# A helical minibinder against an antibiotic biosynthesis monooxygenase

The surface covered by the binder was a largely hydrophobic, helical stretch of the target, with polar residues at one end and a β-strand alongside. The target was an antibiotic biosynthesis monooxygenase from an Actinomycetes bacterium, and the binder was a 94-residue helical protein.

Target sequence: MIVISGRMRFDPAHRDHALAEIAPVVAATATEEGNVHYRYYADLEDPNVLLLFEEWRDDEALQAHFAQPYVLSFLEQLPTLGMVEASVHRYDVSTKSLMG

Starting binder: SRLVERLRRFLALLQRFARAIDSSNKYLRRRLEEAVAMLQRMLDTGDFSREERRKFLGLLTEIAVMAAMRGDGDDEEEEELVEAFRELLRELLQ

Folding the sequences together gives this model.
Amino acid sequence: MIVISGRMRFDPAHRDHALAEIAPVVAATATEEGNVHYRYYADLEDPNVLLLFEEWRDDEALQAHFAQPYVLSFLEQLPTLGMVEASVHRYDVSTKSLMG
Amino acid sequence: SRLVERLRRFLALLQRFARAIDSSNKYLRRRLEEAVAMLQRMLDTGDFSREERRKFLGLLTEIAVMAAMRGDGDDEEEEELVEAFRELLRELLQ
């Protein structure tokens, strides 16, 4: 299983535009068979910081996601989003266990 | 062919970018090396099947997203790479 953890800060003037461009990607990604989880979350202390958490069955599923037309369209829009900081990590996970 | 010529130009761009990136970004470097190896294999074998193109497209898009998210905006080589990715992506989707 693959986990992607992202943290992005947006220029306040562009935040609503960024959310509007992100929303259709989230909706479309949820229809992908290989997607286990794909959601953006707002940081509790800074509304201009968004957290992205993704779960994919395997690398093939993640690579298929990057080949989707709506992901390619999002790449074209990325420079317009006012993103001023970003860090994204990939985790290769051997085990996922429910604790609660 | 016209596609082969564009892929050879793109291979050269990927190799330039791989030499230019900071060694501390091991994940991006590894993905660039994988992209170079995959493209080289496609050119050497002539295998441009829909499945091979789709795999390569996903890898390139991941690299382009990582390059764009590095965020320095004033790196001319990264801008060239992103634009070349967009042109190649249009070609591969046909």

Every structure and every verdict on binding here was computed, and none was measured. Each candidate was made from the best design so far, the incumbent, and compared with it.

At the start, the binder's third helix lay across target Gln63, Phe66, Ala67, Leu72 and Leu75, and its fourth helix also reached Leu72. From the second helix, binder Tyr27 hydrogen-bonded to target Arg90, and binder Arg31 formed a salt bridge with target Asp59.

## The third helix

The first candidate changed binder alanine 64 to phenylalanine, replacing a methyl group that rested against target Leu75. Predicted binding was essentially unchanged, and the starting design remained the incumbent. The ring found no stable contact, and binder Met69 lost touch with target Met8. Extra hydrophobic bulk apparently offered little without a surface to settle on.

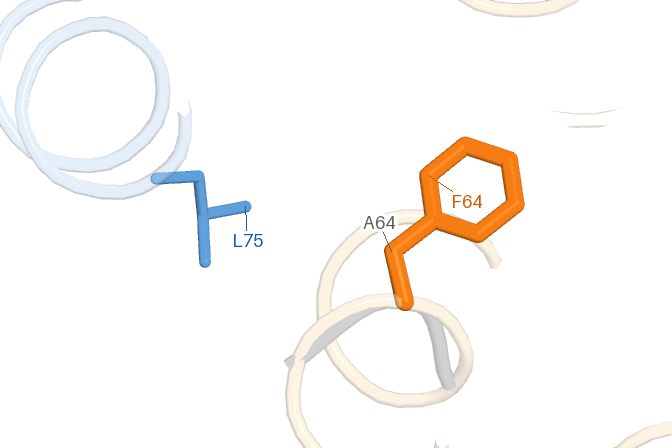
Binder alanine 64 to phenylalanine beside target Leu75, with the old side chain in gray, the new one in orange and target residues in blue. The close-ups each come from a single predicted structure, whose polar contacts are dashed; the text follows the consensus of the predictions, so the two can differ.

Binder Val65 packed against target Phe66, and the next mutation was valine 65 to threonine. It was predicted to be harmless but brought no gain, so it was not kept. Threonine only grazed target Phe66 and Leu75. The two side chains are nearly the same size, and the result suggested that valine's modest contact contributed little.

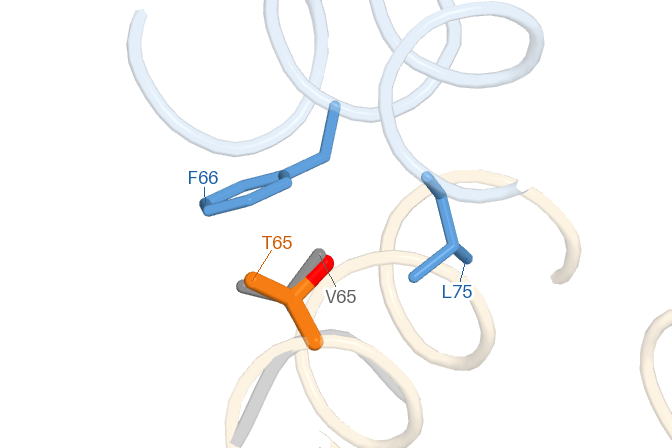
Binder valine 65 to threonine, with target Phe66 and Leu75.

Glutamate 62 to aspartate shortened a binder residue that hydrogen-bonded to target Gln63 and lay against Phe66. This candidate ranked far worse and was discarded. No reliable pose emerged, so its contacts could not be read. Because the charge was preserved, reach may have mattered: glutamate's extra methylene could both cover the ring and bring the carboxylate to the glutamine.

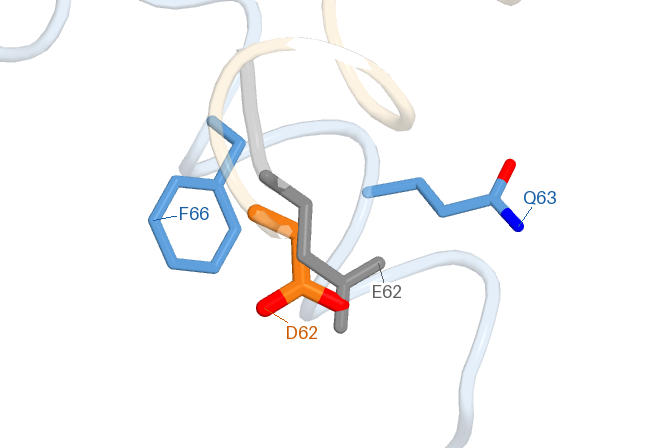
Binder glutamate 62 to aspartate, with target Gln63 and Phe66.

Two binder mutations came together next, arginine 54 to glutamate and glycine 58 to isoleucine. The arginine had brushed target Ala64 and Ala67, and the glycine had lain lightly against target Gln63, Phe66 and Ala67. The pair ranked about level with the incumbent, which stayed. Ile58 packed on target Ala67, while Glu54 made no lasting contact. Binder Arg31 traded its salt bridge for a hydrogen bond to target Gln63, and binder Leu57 lost target Leu72, so gains and losses may have cancelled.

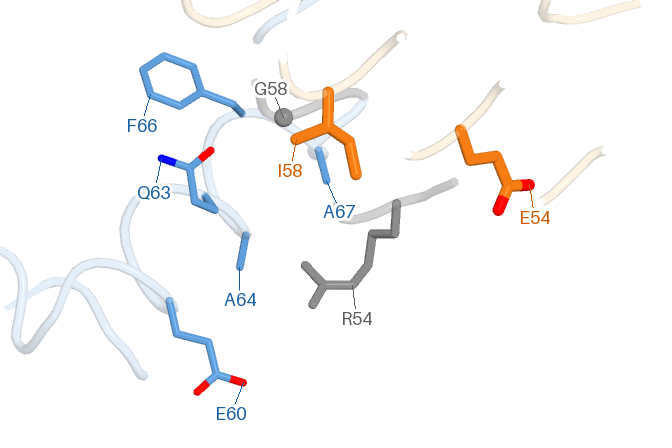
Binder glycine 58 to isoleucine and arginine 54 to glutamate, with target Glu60, Gln63, Ala64, Phe66 and Ala67.

## Around target Leu72 and Leu78

Near the binder's C terminus, leucine 93 to isoleucine altered a side chain that sat on target Leu72. Predicted binding hardly moved, and leucine was retained. Isoleucine made the same contact, and binder Val65 picked up target Leu75. The exact branching at this position seemed unimportant.

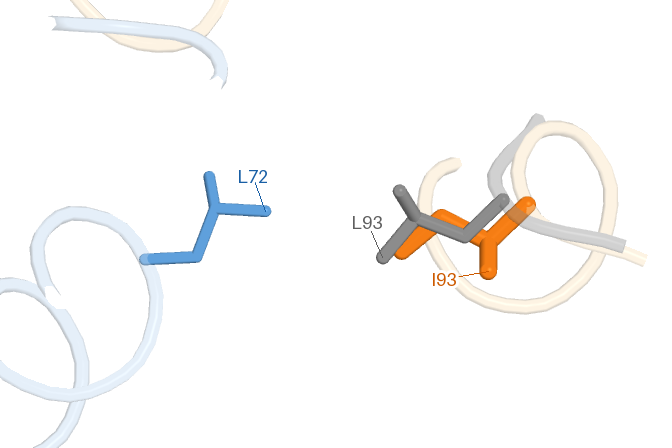
Binder leucine 93 to isoleucine, with target Leu72.

Another candidate combined alanine 68 to valine with leucine 89 to alanine. Binder Ala68 had only just reached target Leu78, whereas binder Leu89 had packed against target Leu72. Predicted binding improved, and this design became the incumbent. Val68 now lay against target Leu78 and Pro79, binder Val65 gained target Leu75, and Ala89 had no consistent contact. Better coverage of the hydrophobic edge was a plausible cause, but neither mutation was tested alone, so neither could take the credit.

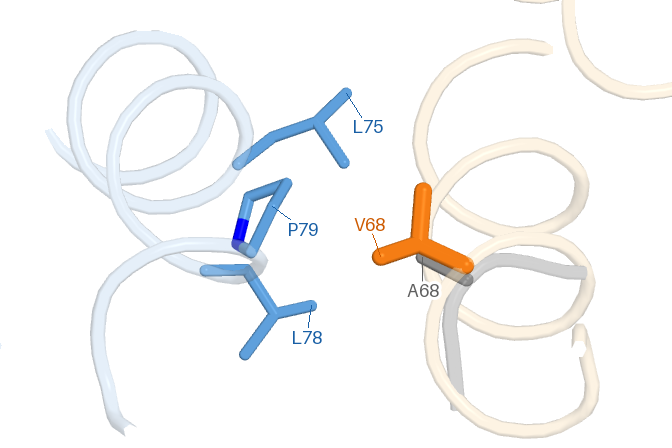
Binder alanine 68 to valine, with target Leu75, Leu78 and Pro79.

Binder Thr61 hydrogen-bonded to the backbone of target Phe66 and packed against both Phe66 and Leu72. The mutation threonine 61 to glycine was predicted to weaken binding and was dropped. Glycine barely reached either residue, and binder Val65 lost target Leu75. Removing the side chain took away a hydroxyl and a close-fitting methyl group together, and glycine may also have loosened the helix.

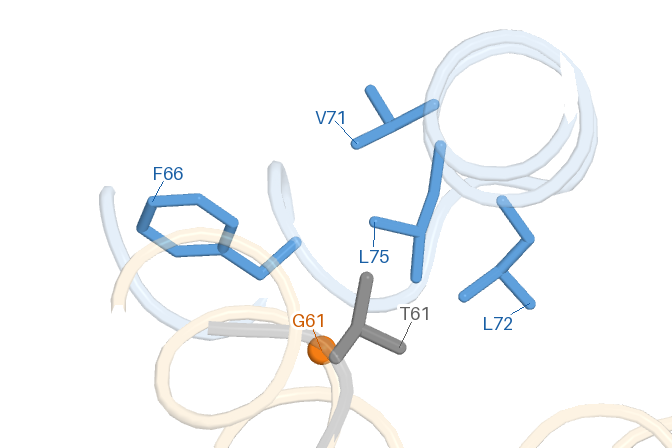
Binder threonine 61 to glycine, with target Phe66, Val71, Leu72 and Leu75.

## The binder's loop and fourth helix

Aspartate 74 to serine affected a binder loop residue with no regular target contact. The candidate ranked much the same and was not adopted. Serine also stayed clear of the target, although binder Met69 lost its contact with target Met83. A charge this far from the interface probably mattered little.

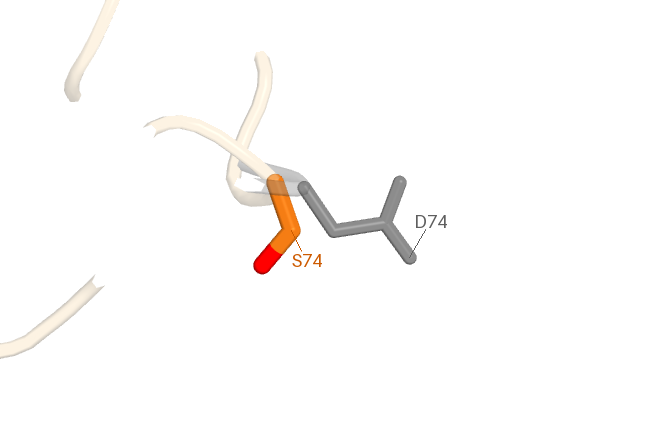
Binder aspartate 74 to serine, with no target residue near enough to be drawn.

Valine 82 to methionine, in the binder's fourth helix, likewise replaced a residue that had no persistent contact with the target. The resulting design was expected to be a stronger binder and took over as incumbent. Met82 made no steady contact either, while binder Val65 lost target Leu75 and binder Met69 lost target Met83. The contacts did not explain the gain. Methionine favors helices more than valine does, so an effect on the binder's own fold was possible.

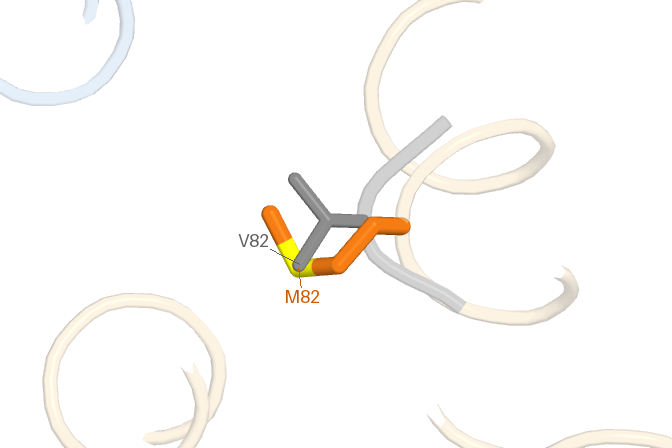
Binder valine 82 to methionine, with no target residue within drawing range.

## The edges of the interface

Leucine 59 to glycine was paired with methionine 69 to valine. The backbone of binder Leu59 had hydrogen-bonded to target Gln63, and binder Met69 had packed on Val88 in the target's strand. Predicted binding was reduced, so both were rejected. Gly59 merely brushed target Gln63, and Val69 only skimmed target Met83, Ala86 and Val88, though binder Val65 regained target Leu75. A more flexible backbone, a side chain too short for the strand, or both could have been responsible.

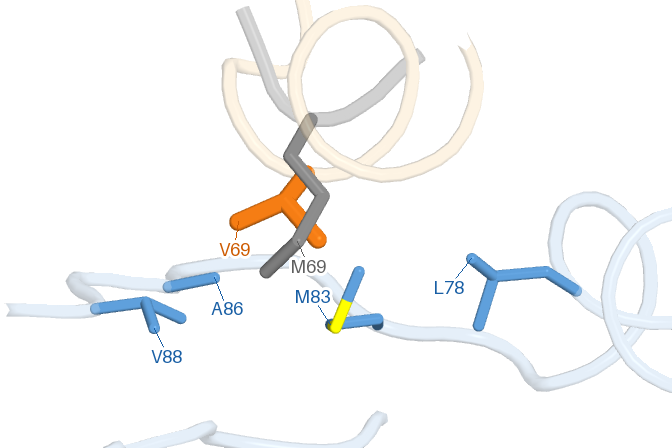
Binder methionine 69 to valine, with target Leu78, Met83, Ala86 and Val88.

The following candidate carried glutamate 51 to alanine and leucine 93 to alanine. Binder Glu51 had no stable partner on the target, while binder Leu93 lay against target Pro69 and Leu72. Together the mutations were predicted to be harmless, without displacing the incumbent. Neither alanine held a target contact. Along with the earlier isoleucine variant, this suggested that packing from position 93 was dispensable.

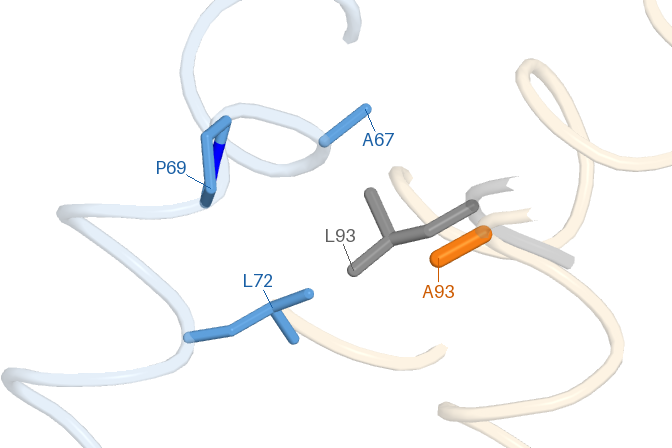
Binder leucine 93 to alanine, with target Ala67, Pro69 and Leu72.

## The central hydrophobic patch

Alanine 64 to phenylalanine was then tried in the current incumbent, where the binder's alanine only lightly touched target Leu75. This time it ranked worse and was again left out. The ring did no more than graze Leu75, while binder Met69 gained target Met83 and Ala86, so the contacts gave no clear reason for the decline. Phenylalanine found no useful packing in either background, and its cost evidently depended on the rest of the binder.

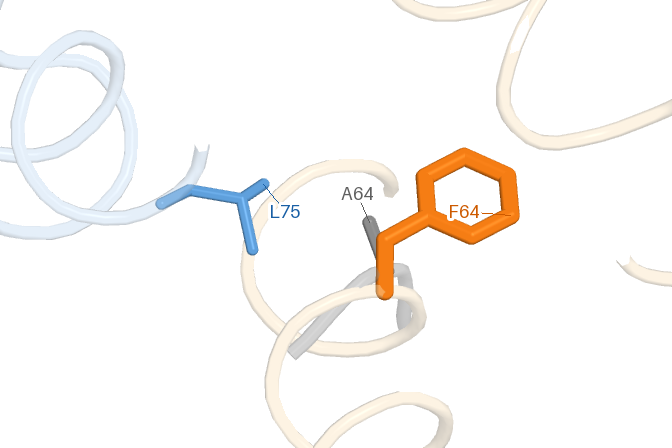
Binder alanine 64 to phenylalanine in the later background, with target Leu75.

Binder Leu57 spanned target Ala67 and Leu72. Changing leucine 57 to valine was predicted to be harmful, and the leucine stayed. Valine kept Leu72 but lost Ala67. Elsewhere, binder Leu93 slipped off target Leu72 and binder Met69 gained target Met83. The shorter side chain probably could not bridge the two hydrophobic partners.

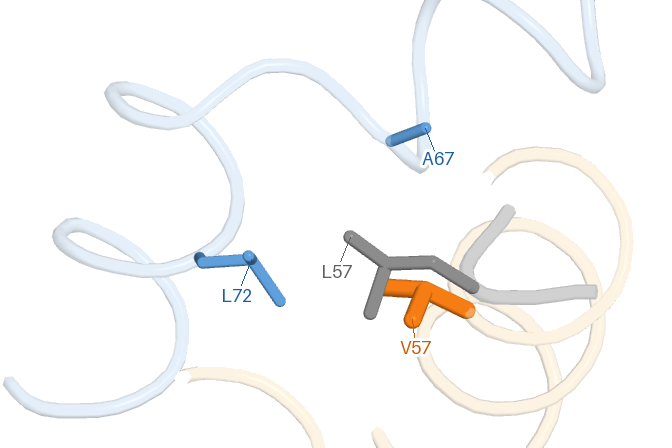
Binder leucine 57 to valine, with target Ala67 and Leu72.

Threonine 61 to leucine returned to the binder residue that nestled against target Phe66 and Leu72 and hydrogen-bonded to the Phe66 backbone. The candidate was expected to be a much weaker binder and was set aside. It could not be placed on the target with confidence. Leucine lacks the hydroxyl and probably crowded the site. Considered with the glycine variant, it pointed to a need for a small side chain able to donate a hydrogen bond.

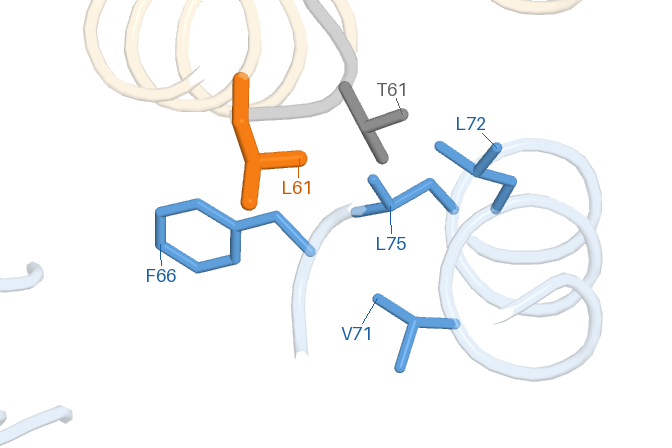
Binder threonine 61 to leucine, with target Phe66, Val71, Leu72 and Leu75.

Arginine 54 to phenylalanine arrived with phenylalanine 85 to leucine. Binder Arg54 had been in faint contact with target Ala67, and binder Phe85 had covered target Leu72 and Leu75. The combination was predicted to weaken binding and was not carried forward. Phe54 packed on target Ala64 and Ala67, but Leu85 scarcely reached Leu75, and binder Leu93 lost Leu72. Binder Val65 and Met82 gained target Leu75, and binder Met69 gained target Met83. Losing the central ring may have outweighed these additions, although the two mutations were not separated.

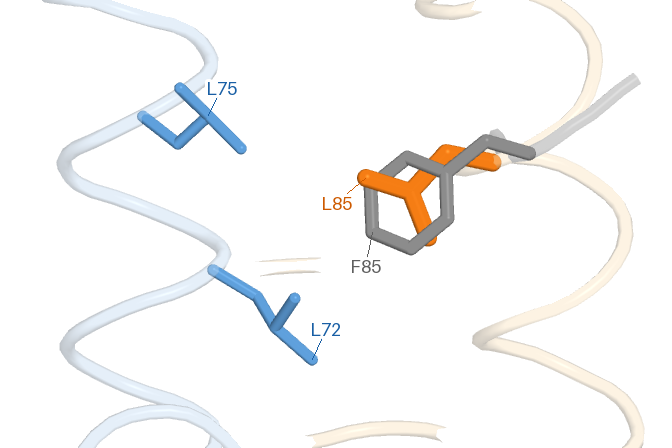
Binder phenylalanine 85 to leucine, with target Leu72 and Leu75.

Valine 65 to phenylalanine enlarged a binder residue whose only firm contact was target Phe66. Predicted binding improved, and the candidate became the incumbent. The ring packed against target Phe66, Val71, Phe74, Leu75 and Leu78, and binder Met69 recovered target Met83. It appeared to fill a hydrophobic hollow that valine and threonine had both left mostly empty.

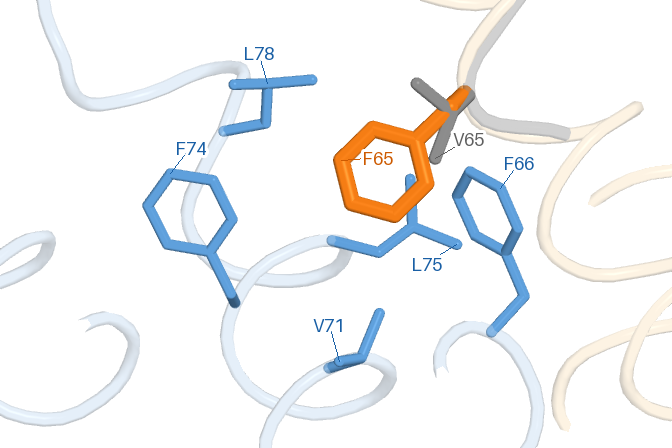
Binder valine 65 to phenylalanine, with target Phe66, Val71, Phe74, Leu75 and Leu78.

## What the target wanted from a binder

That design was the best overall and ranked far better than the start, with a confidently predicted interface. It carried valine 65 to phenylalanine, alanine 68 to valine, valine 82 to methionine and leucine 89 to alanine.

Final binder: SRLVERLRRFLALLQRFARAIDSSNKYLRRRLEEAVAMLQRMLDTGDFSREERRKFLGLLTEIAFMAVMRGDGDDEEEEELMEAFRELARELLQ

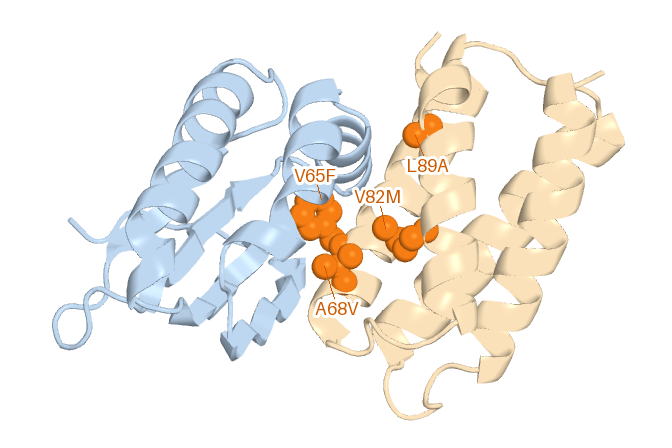
The final complex, with the target in pale blue, the binder in pale orange and side chains that differed from the start as orange spheres.

The predictions placed most of the interface on the binder's third helix. They favored threonine at 61 for its hydrogen bond to the target Phe66 backbone, glutamate at 62 to reach target Gln63, leucine at 57 across target Ala67 and Leu72, and a large aromatic ring at 65 in the hollow beside target Phe66.

Support for binder Val68 with Ala89, and for keeping Leu59, Met69 and Phe85, came only from paired mutations. Methionine was favored at 82 for reasons the contacts left unclear, while position 93 and loop position 74 tolerated the changes tried.

The predictions argued against shortening binder residues 57 or 62, replacing Thr61 with glycine or a bulky hydrophobe, and putting a ring at 64. Added bulk was favored where the target offered a hydrophobic surface to receive it.